# Minibinder edits against a Pelagibacterium phosphohydrolase

The target was a phosphohydrolase from Pelagibacterium.

Target sequence: MNCRVNIAGGSIFDPLNPNLDMIDPSGILHHLVMLSRWGGNVRFPFNVLQHSLIVAEAIKDPSERIYGLIHDWPEALLGADIISPTKLLLHHDGADVNAHERLFMNLIYRKLSLPAPSTEIARRVHEADMRARATELRDVVANPTGIVCPAPPFNRPIKYENWALTLERGHQMLDAYLWAHSEAA

Starting binder: SEETAKKAEAWKKRYAKMENELLAAYYPVQSSLLKRGAKLRKEFKEAKGDEEKAEVRKKRAELQKDFEGHKQMLIAAAKVAMAMEAEYEKIVS

Backbone model:
Amino acid sequence: MNCRVNIAGGSIFDPLNPNLDMIDPSGILHHLVMLSRWGGNVRFPFNVLQHSLIVAEAIKDPSERIYGLIHDWPEALLGADIISPTKLLLHHDGADVNAHERLFMNLIYRKLSLPAPSTEIARRVHEADMRARATELRDVVANPTGIVCPAPPFNRPIKYENWALTLERGHQMLDAYLWAHSEAA
Amino acid sequence: SEETAKKAEAWKKRYAKMENELLAAYYPVQSSLLKRGAKLRKEFKEAKGDEEKAEVRKKRAELQKDFEGHKQMLIAAAKVAMAMEAEYEKIVS
Repeated sequence: MNCRVNIAGGSIFDPLNPNLDMIDPSGILHHLVMLSRWGGNVRFPFNVLQHSLIVAEAIKDPSERIYGLIHDWPEALLGADIISPTKLLLHHDGADVNAHERLFMNLIYRKLSLPAPSTEIARRVHEADMRARATELRDVVANPTGIVCPAPPFNRPIKYENWALTLERGHQMLDAYLWAHSEAA
Repeated sequence: SEETAKKAEAWKKRYAKMENELLAAYYPVQSSLLKRGAKLRKEFKEAKGDEEKAEVRKKRAELQKDFEGHKQMLIAAAKVAMAMEAEYEKIVS
């Protein structure tokens, strides 16, 4: 069996022996736009890239928005948005998915010439992420039964967006948010 | 019918070819736009003084226009895909 992940655009990622040259931001964006949120428990196509853009746009400081945009990028390299119950199942059997995601995230920071976020930036990204999750629960989730998300949702409703448009917007915003970070330095 | 099945099969081949051509045509442009952005961020970091920074900002504005133009081309391609999907509905109806 091949332990390699073929990335859209032609790159190959080796999750057992990852290196910087294997990180392809355009390929990652492509994968994210094809990965469904909520394990597919959605009323219309809603993908990890659209989620990431919502999170980034909610961060007030433009120089920090890049960290919102990229926070789920390891999911592209895993080939799945692994939902919390499944992470608990895998951890019960000895697989620490979060540790792997942290390793991949560090390579992503290096590829984009970003420092790891401060504790305060990470907390603001988490807060925006929780509010995005609450908004998705209101607007997108097909079966919300028993799902609790105490963060206040955003006012603007989430509407369907064509995946190709989301992908192009993702490329544009990746450049814009990296620029905003650079400009503030 | 046999004629319907032949038309549907021909359509499927055309649609798959269109998808492959769109990926091949758009992915290098997207990658190139991101590489231009990376070069401009390096130039901005290395710029000596406000005049050089202003010049990089002008180039950045041009890049933003190119991202927008590429998005408009993708919107046009999405319209072609929708038209092909409508054609399929006529074939199978």

All structures and effects on binding described here were computed, not measured.

## Helix 1 beside the target's D175 and W179

The first step, G37S in helix 1 of the binder, was predicted to strengthen binding. Glycine had only grazed the target's D175, whereas serine hydrogen-bonded to both D175 and W179. A small hydroxyl side chain probably suited this spot because it could reach polar partners without crowding them. The binder's E19 also gained contact with the target's W163. This design became the current lead.

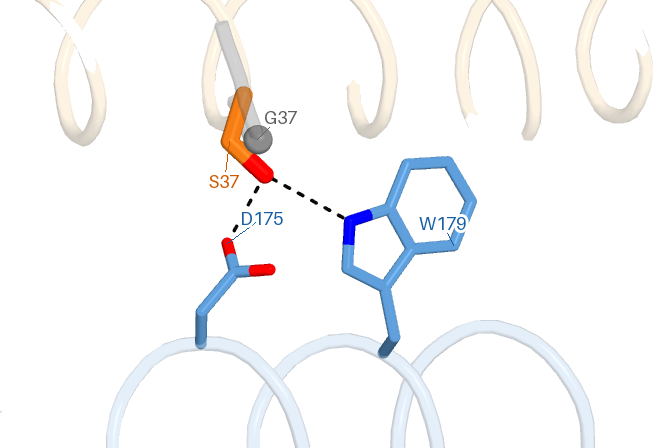
G37S near the target's D175 and W179, with the old side chain gray, the new one orange and target residues blue. Dashes in these pictures mark polar contacts in a single prediction; the text goes by what most predictions agree on, which may be fewer bonds.

Step 2 combined R41N with A78V in helix 2, and computed binding went down sharply. R41 had formed a salt bridge with the target's D175 and lain against L178 and W179. The shorter, neutral asparagine kept W179 and hydrogen-bonded to S182, but gave up the bridge. V78 traded the target's L165 for N162. The lost charge pairing was a plausible cause, though neither edit was tested alone.

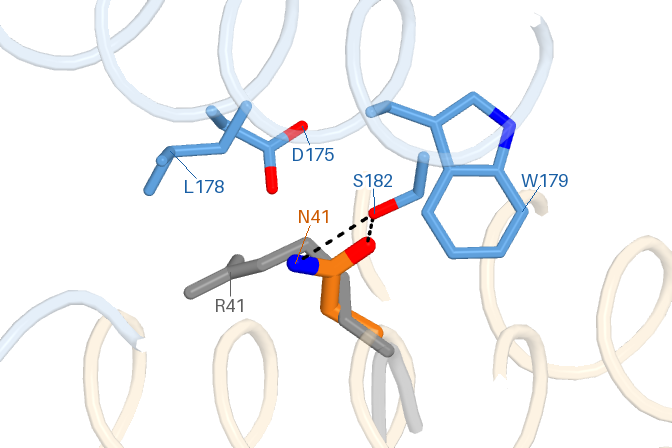
R41N with the target's D175, L178, W179 and S182.

## Outer contacts of both helices

With Y27R, F44L and K71A, step 3 ranked far worse. The binder's Y27 had rested against the target's A8, G9, S26 and G27, hydrogen-bonding to D24 and the G27 backbone. Arginine merely brushed H30. L44 kept the phenylalanine's partners, A71 retained little of the lysine's contact with the target's E168, and the binder shifted. Losing the tyrosine's ring and hydroxyl may have removed an anchor.

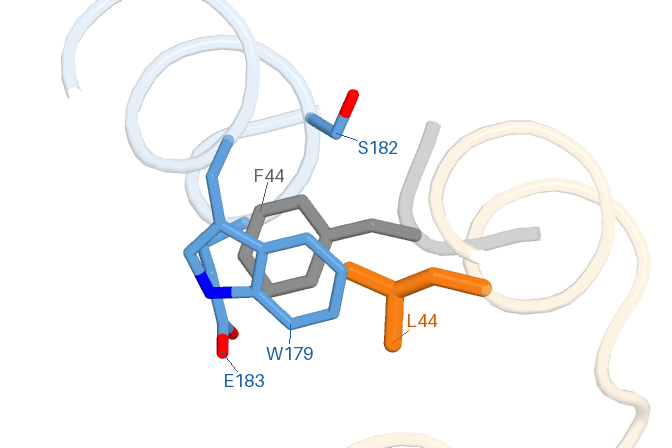
F44L with the target's W179, S182 and E183, the old binder overlaid on the new pose.

In step 4, A78G alone was predicted to destabilize the complex greatly. Alanine had sat against the target's A164 and L165. Glycine made no lasting contact, and the binder moved, losing the contacts of E19 with the target's W163 and of L23 with H30. The methyl group probably helped seat helix 2, and glycine may also have loosened the helix.

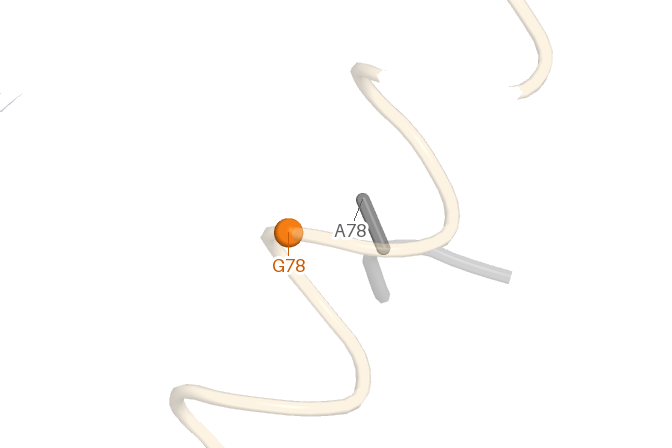
A78G with the old binder overlaid on the new pose and no target residue near enough to draw.

The calculation disfavored step 5, F44L with Q64L. Leucine at 44 still met the target's W179, S182 and E183, and position 64 remained marginal to D175, so the edited residues' contacts did not explain the result. Elsewhere, hydrogen bonds disappeared between the binder's Y27 and the target's D24, and between the binder's S37 and the target's W179.

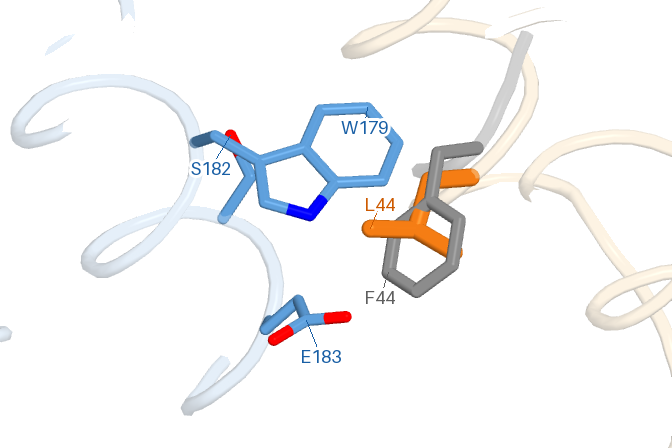
F44L beside the target's W179, S182 and E183.

## The end facing the target's W163, and the central face

L23K and I75V, in step 6, were predicted to weaken binding considerably. The binder's L23 had nestled against the target's H30 and W163, but lysine found no stable partner. Although V75 made firmer contact with the target's L165, the pose changed and the binder's Y27 lost G9 and D24. A charged side chain probably fitted poorly where leucine had covered aromatic rings.

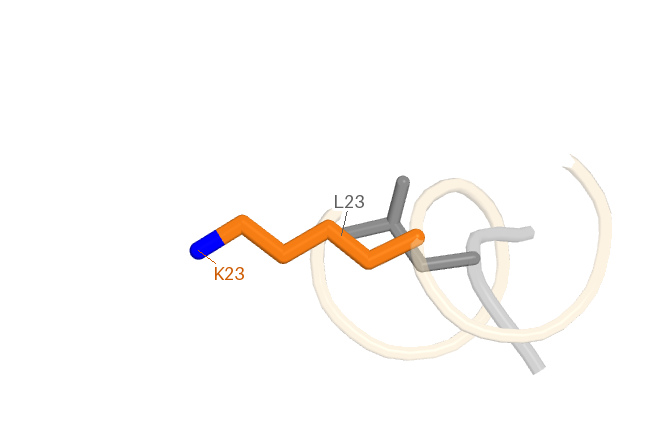
L23K with the old binder overlaid on the new pose and no target residue within drawing range.

Computed binding fell in step 7, which made E19D and L33K in helix 1. E19 had lain along the target's W163 and hydrogen-bonded to it, while aspartate, one carbon shorter, hardly reached it. L33 had contacted the target's H171, whereas lysine only skimmed Q172. The binder's R41 and R60 also lost their salt bridges to D175 and E183 respectively, though R60 picked up D175. Either edit could have contributed.

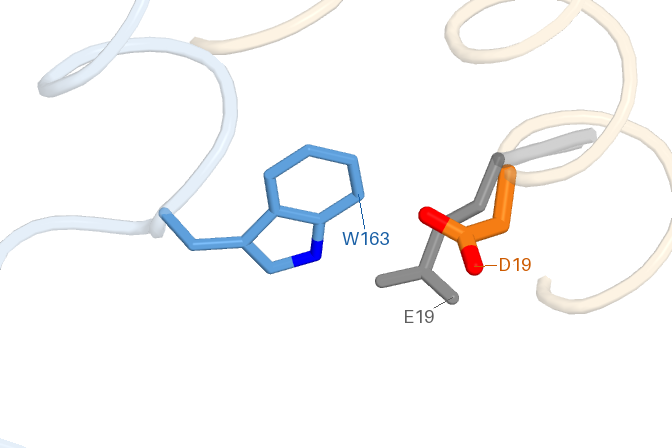
E19D and the target's W163, with the old binder overlaid on the new pose.

Step 8 introduced L33I, R60N and K71R, and ranked worse. I33 preserved contact with the target's H171. N60, in helix 2, hydrogen-bonded to W179 but gave up the arginine's salt bridge to E183. R71 added a salt bridge to the target's E168 and a hydrogen bond to Q172. These gains apparently did not offset the losses, which included the hydrogen bonds from the binder's E19 to W163 and Y27 to D24.

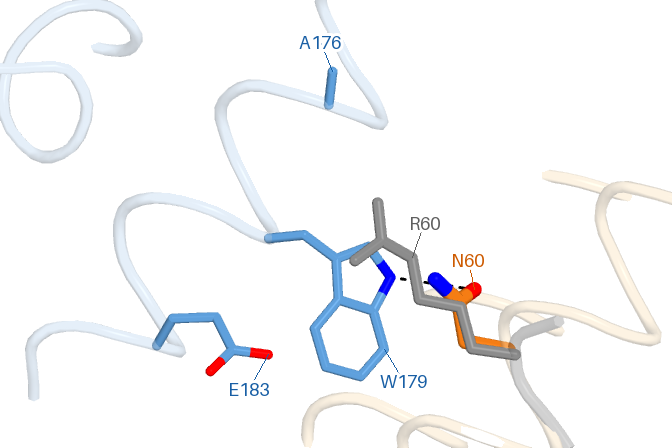
R60N with the target's A176, W179 and E183.

Step 9 paired E19R with H70F and was predicted to stabilize the complex. R19 dropped the glutamate's hydrogen bond to the target's W163 but stretched along both W163 and M34. In helix 2, H70 had lacked a consistent partner, while phenylalanine settled against the target's H171. Arginine's long chain and the nonpolar ring may each have covered more surface, but their shares could not be separated. Both edits joined the current lead.

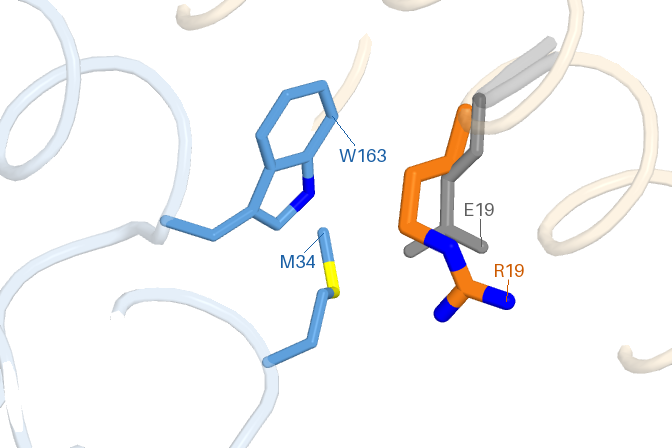
E19R with the target's M34 and W163.

## Around the target's H171

F44L, F67W and L74G made up step 10, which the calculation strongly disfavored. In helix 2, W67 kept the phenylalanine's contacts with the target's H171 and D175 and added Q172, while G74 lost the leucine's contacts with L167 and E168. L44 stayed against W179 and E183. Farther away, the binder's Y15 and Y27 lost hydrogen bonds to the target's W163 and D24. No single edit could be blamed.

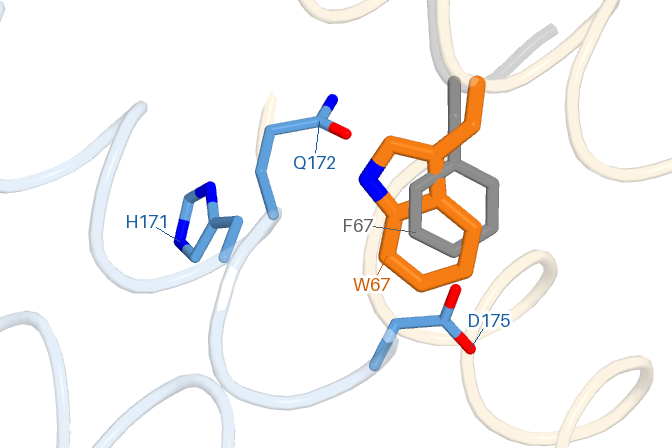
F67W with the target's H171, Q172 and D175.

Step 11 tested F67W by itself, and computed binding went down. Tryptophan touched the same target residues as phenylalanine, H171 and D175. Meanwhile, the binder's Q30 lost its hydrogen bond to the target's S26 backbone, L33 left H171 and L74 left L167. With these neighbors in place, the larger ring may have been hard to accommodate.

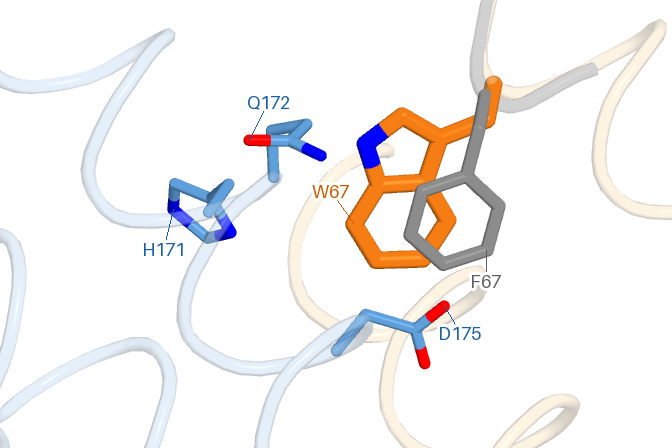
F67W beside the target's H171, Q172 and D175.

L34T with S37G, step 12, was predicted to weaken binding substantially. In the middle of helix 1, L34 had spanned the target's S26, H171 and L174, but the smaller threonine reached only H171. Restoring glycine at 37 removed the hydrogen bonds to the target's D175 and W179. Both losses probably mattered, and the second was consistent with step 1.

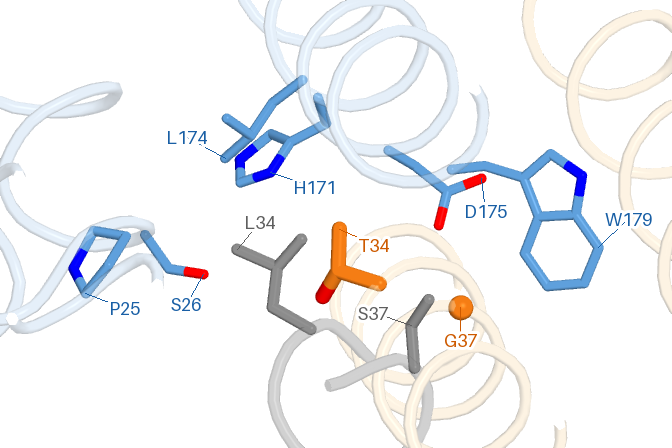
L34T and S37G with the target's P25, S26, H171, L174, D175 and W179.

Step 13, M18H with L34I, ranked far below the current lead. M18 had only grazed the target's W163, and histidine made no persistent contact. Isoleucine at 34, like threonine, kept H171 but lost S26 and L174. Both replacements branch close to the backbone, suggesting that this site needed leucine's shape as well as its nonpolar character, although neither was tried alone.

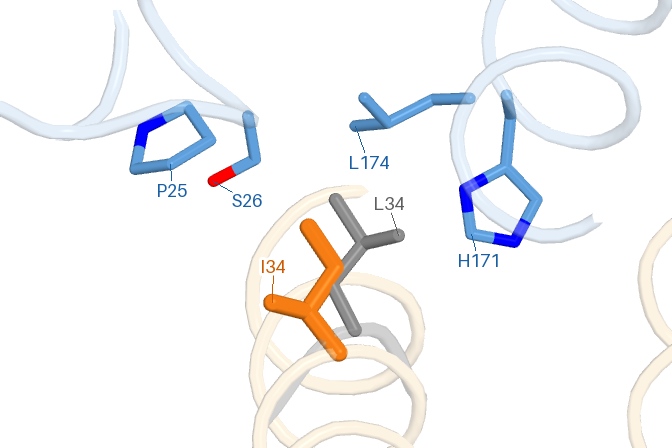
L34I with the target's P25, S26, H171 and L174.

In step 14, Y26L, F67W and A86E were predicted to destabilize the complex. Binder positions 26 and 86 had no regular target contact before or after, and W67 again met only H171 and D175. The binder's L33 left the target's H171, and its S31 backbone lost a hydrogen bond to S26. The result resembled that of F67W alone.

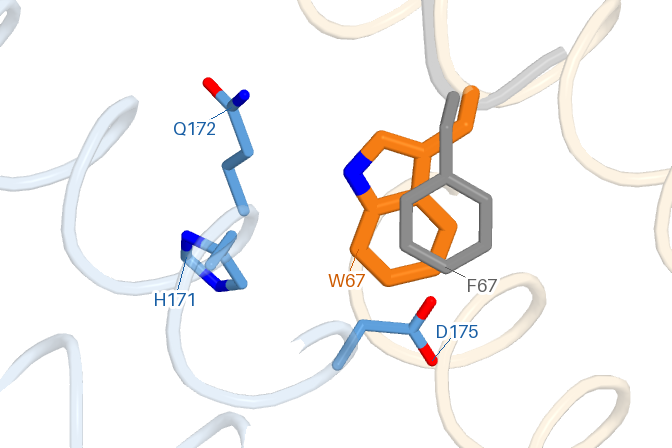
F67W alongside the target's H171, Q172 and D175.

Step 15 brought together Q30G, F67W and L74G, and computed binding went up. Q30 had contacted the target's S26 and H171 and hydrogen-bonded to the S26 backbone, while L74 had lain against L167 and E168. Both glycines made only faint contact. W67, however, now hydrogen-bonded to the target's D175 and, through a backbone interaction, to Q172, and the binder's F70 gained E168.

Removing bulk may have let the aromatic rings settle closer. Step 10 had also contained F67W and L74G, but with F44L and without Q30G, so the benefit seemed to depend on the combination. All three edits were kept.

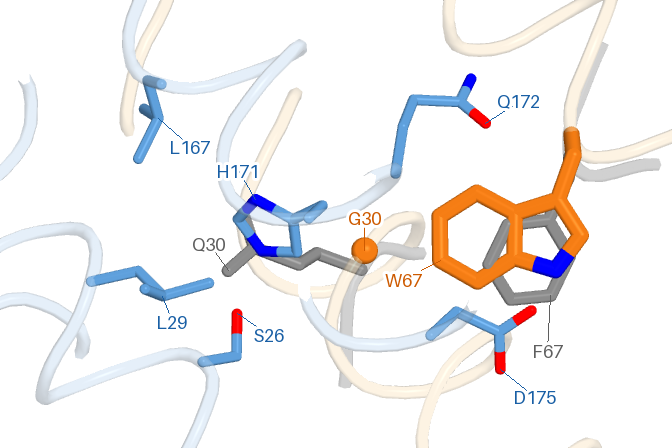
F67W and Q30G with the target's S26, L29, L167, H171, Q172 and D175.

## The whole interface

The design from step 15 was the best overall, carrying E19R, Q30G, G37S, F67W, H70F and L74G. It ranked far better than the starting binder, and its interface was predicted with confidence.

Final binder: SEETAKKAEAWKKRYAKMRNELLAAYYPVGSSLLKRSAKLRKEFKEAKGDEEKAEVRKKRAELQKDWEGFKQMGIAAAKVAMAMEAEYEKIVS

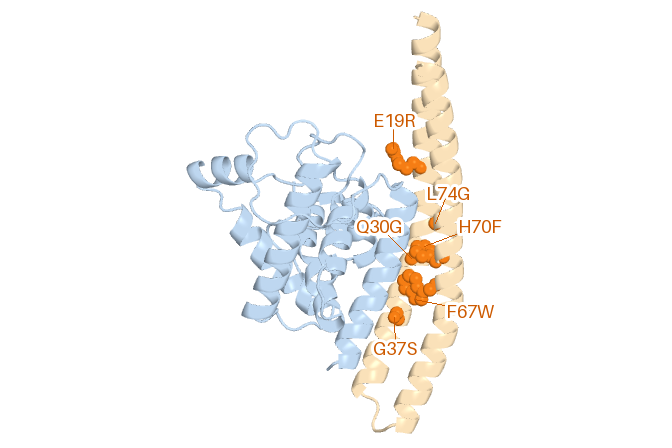
The final complex, with the target pale blue, the binder pale orange and side chains that differ from the start as orange spheres.

Around the target's D175, W179 and E183, the predictions favored a small hydrogen-bonding serine at binder position 37, arginines at 41 and 60 to pair with the acids, and phenylalanine at 44. Near the target's M34 and W163, they favored a long side chain at 19 and a nonpolar one at 23. The binder's Y27 supplied a ring and hydroxyl at the target's G9 and D24, and its A78 supplied a methyl group near N162.

Around the target's H171, the calculation favored leucine at 34 and aromatic rings at 67 and 70, with tryptophan at 67 favored only alongside glycines at both 30 and 74.

The predictions argued against glycine at 37 or 78, and against enlarging 67 on its own. Designs with threonine or isoleucine at 34, lysine at 23, arginine at 27, leucine at 44, or asparagine at 41 or 60 were also disfavored, though those edits always came with others.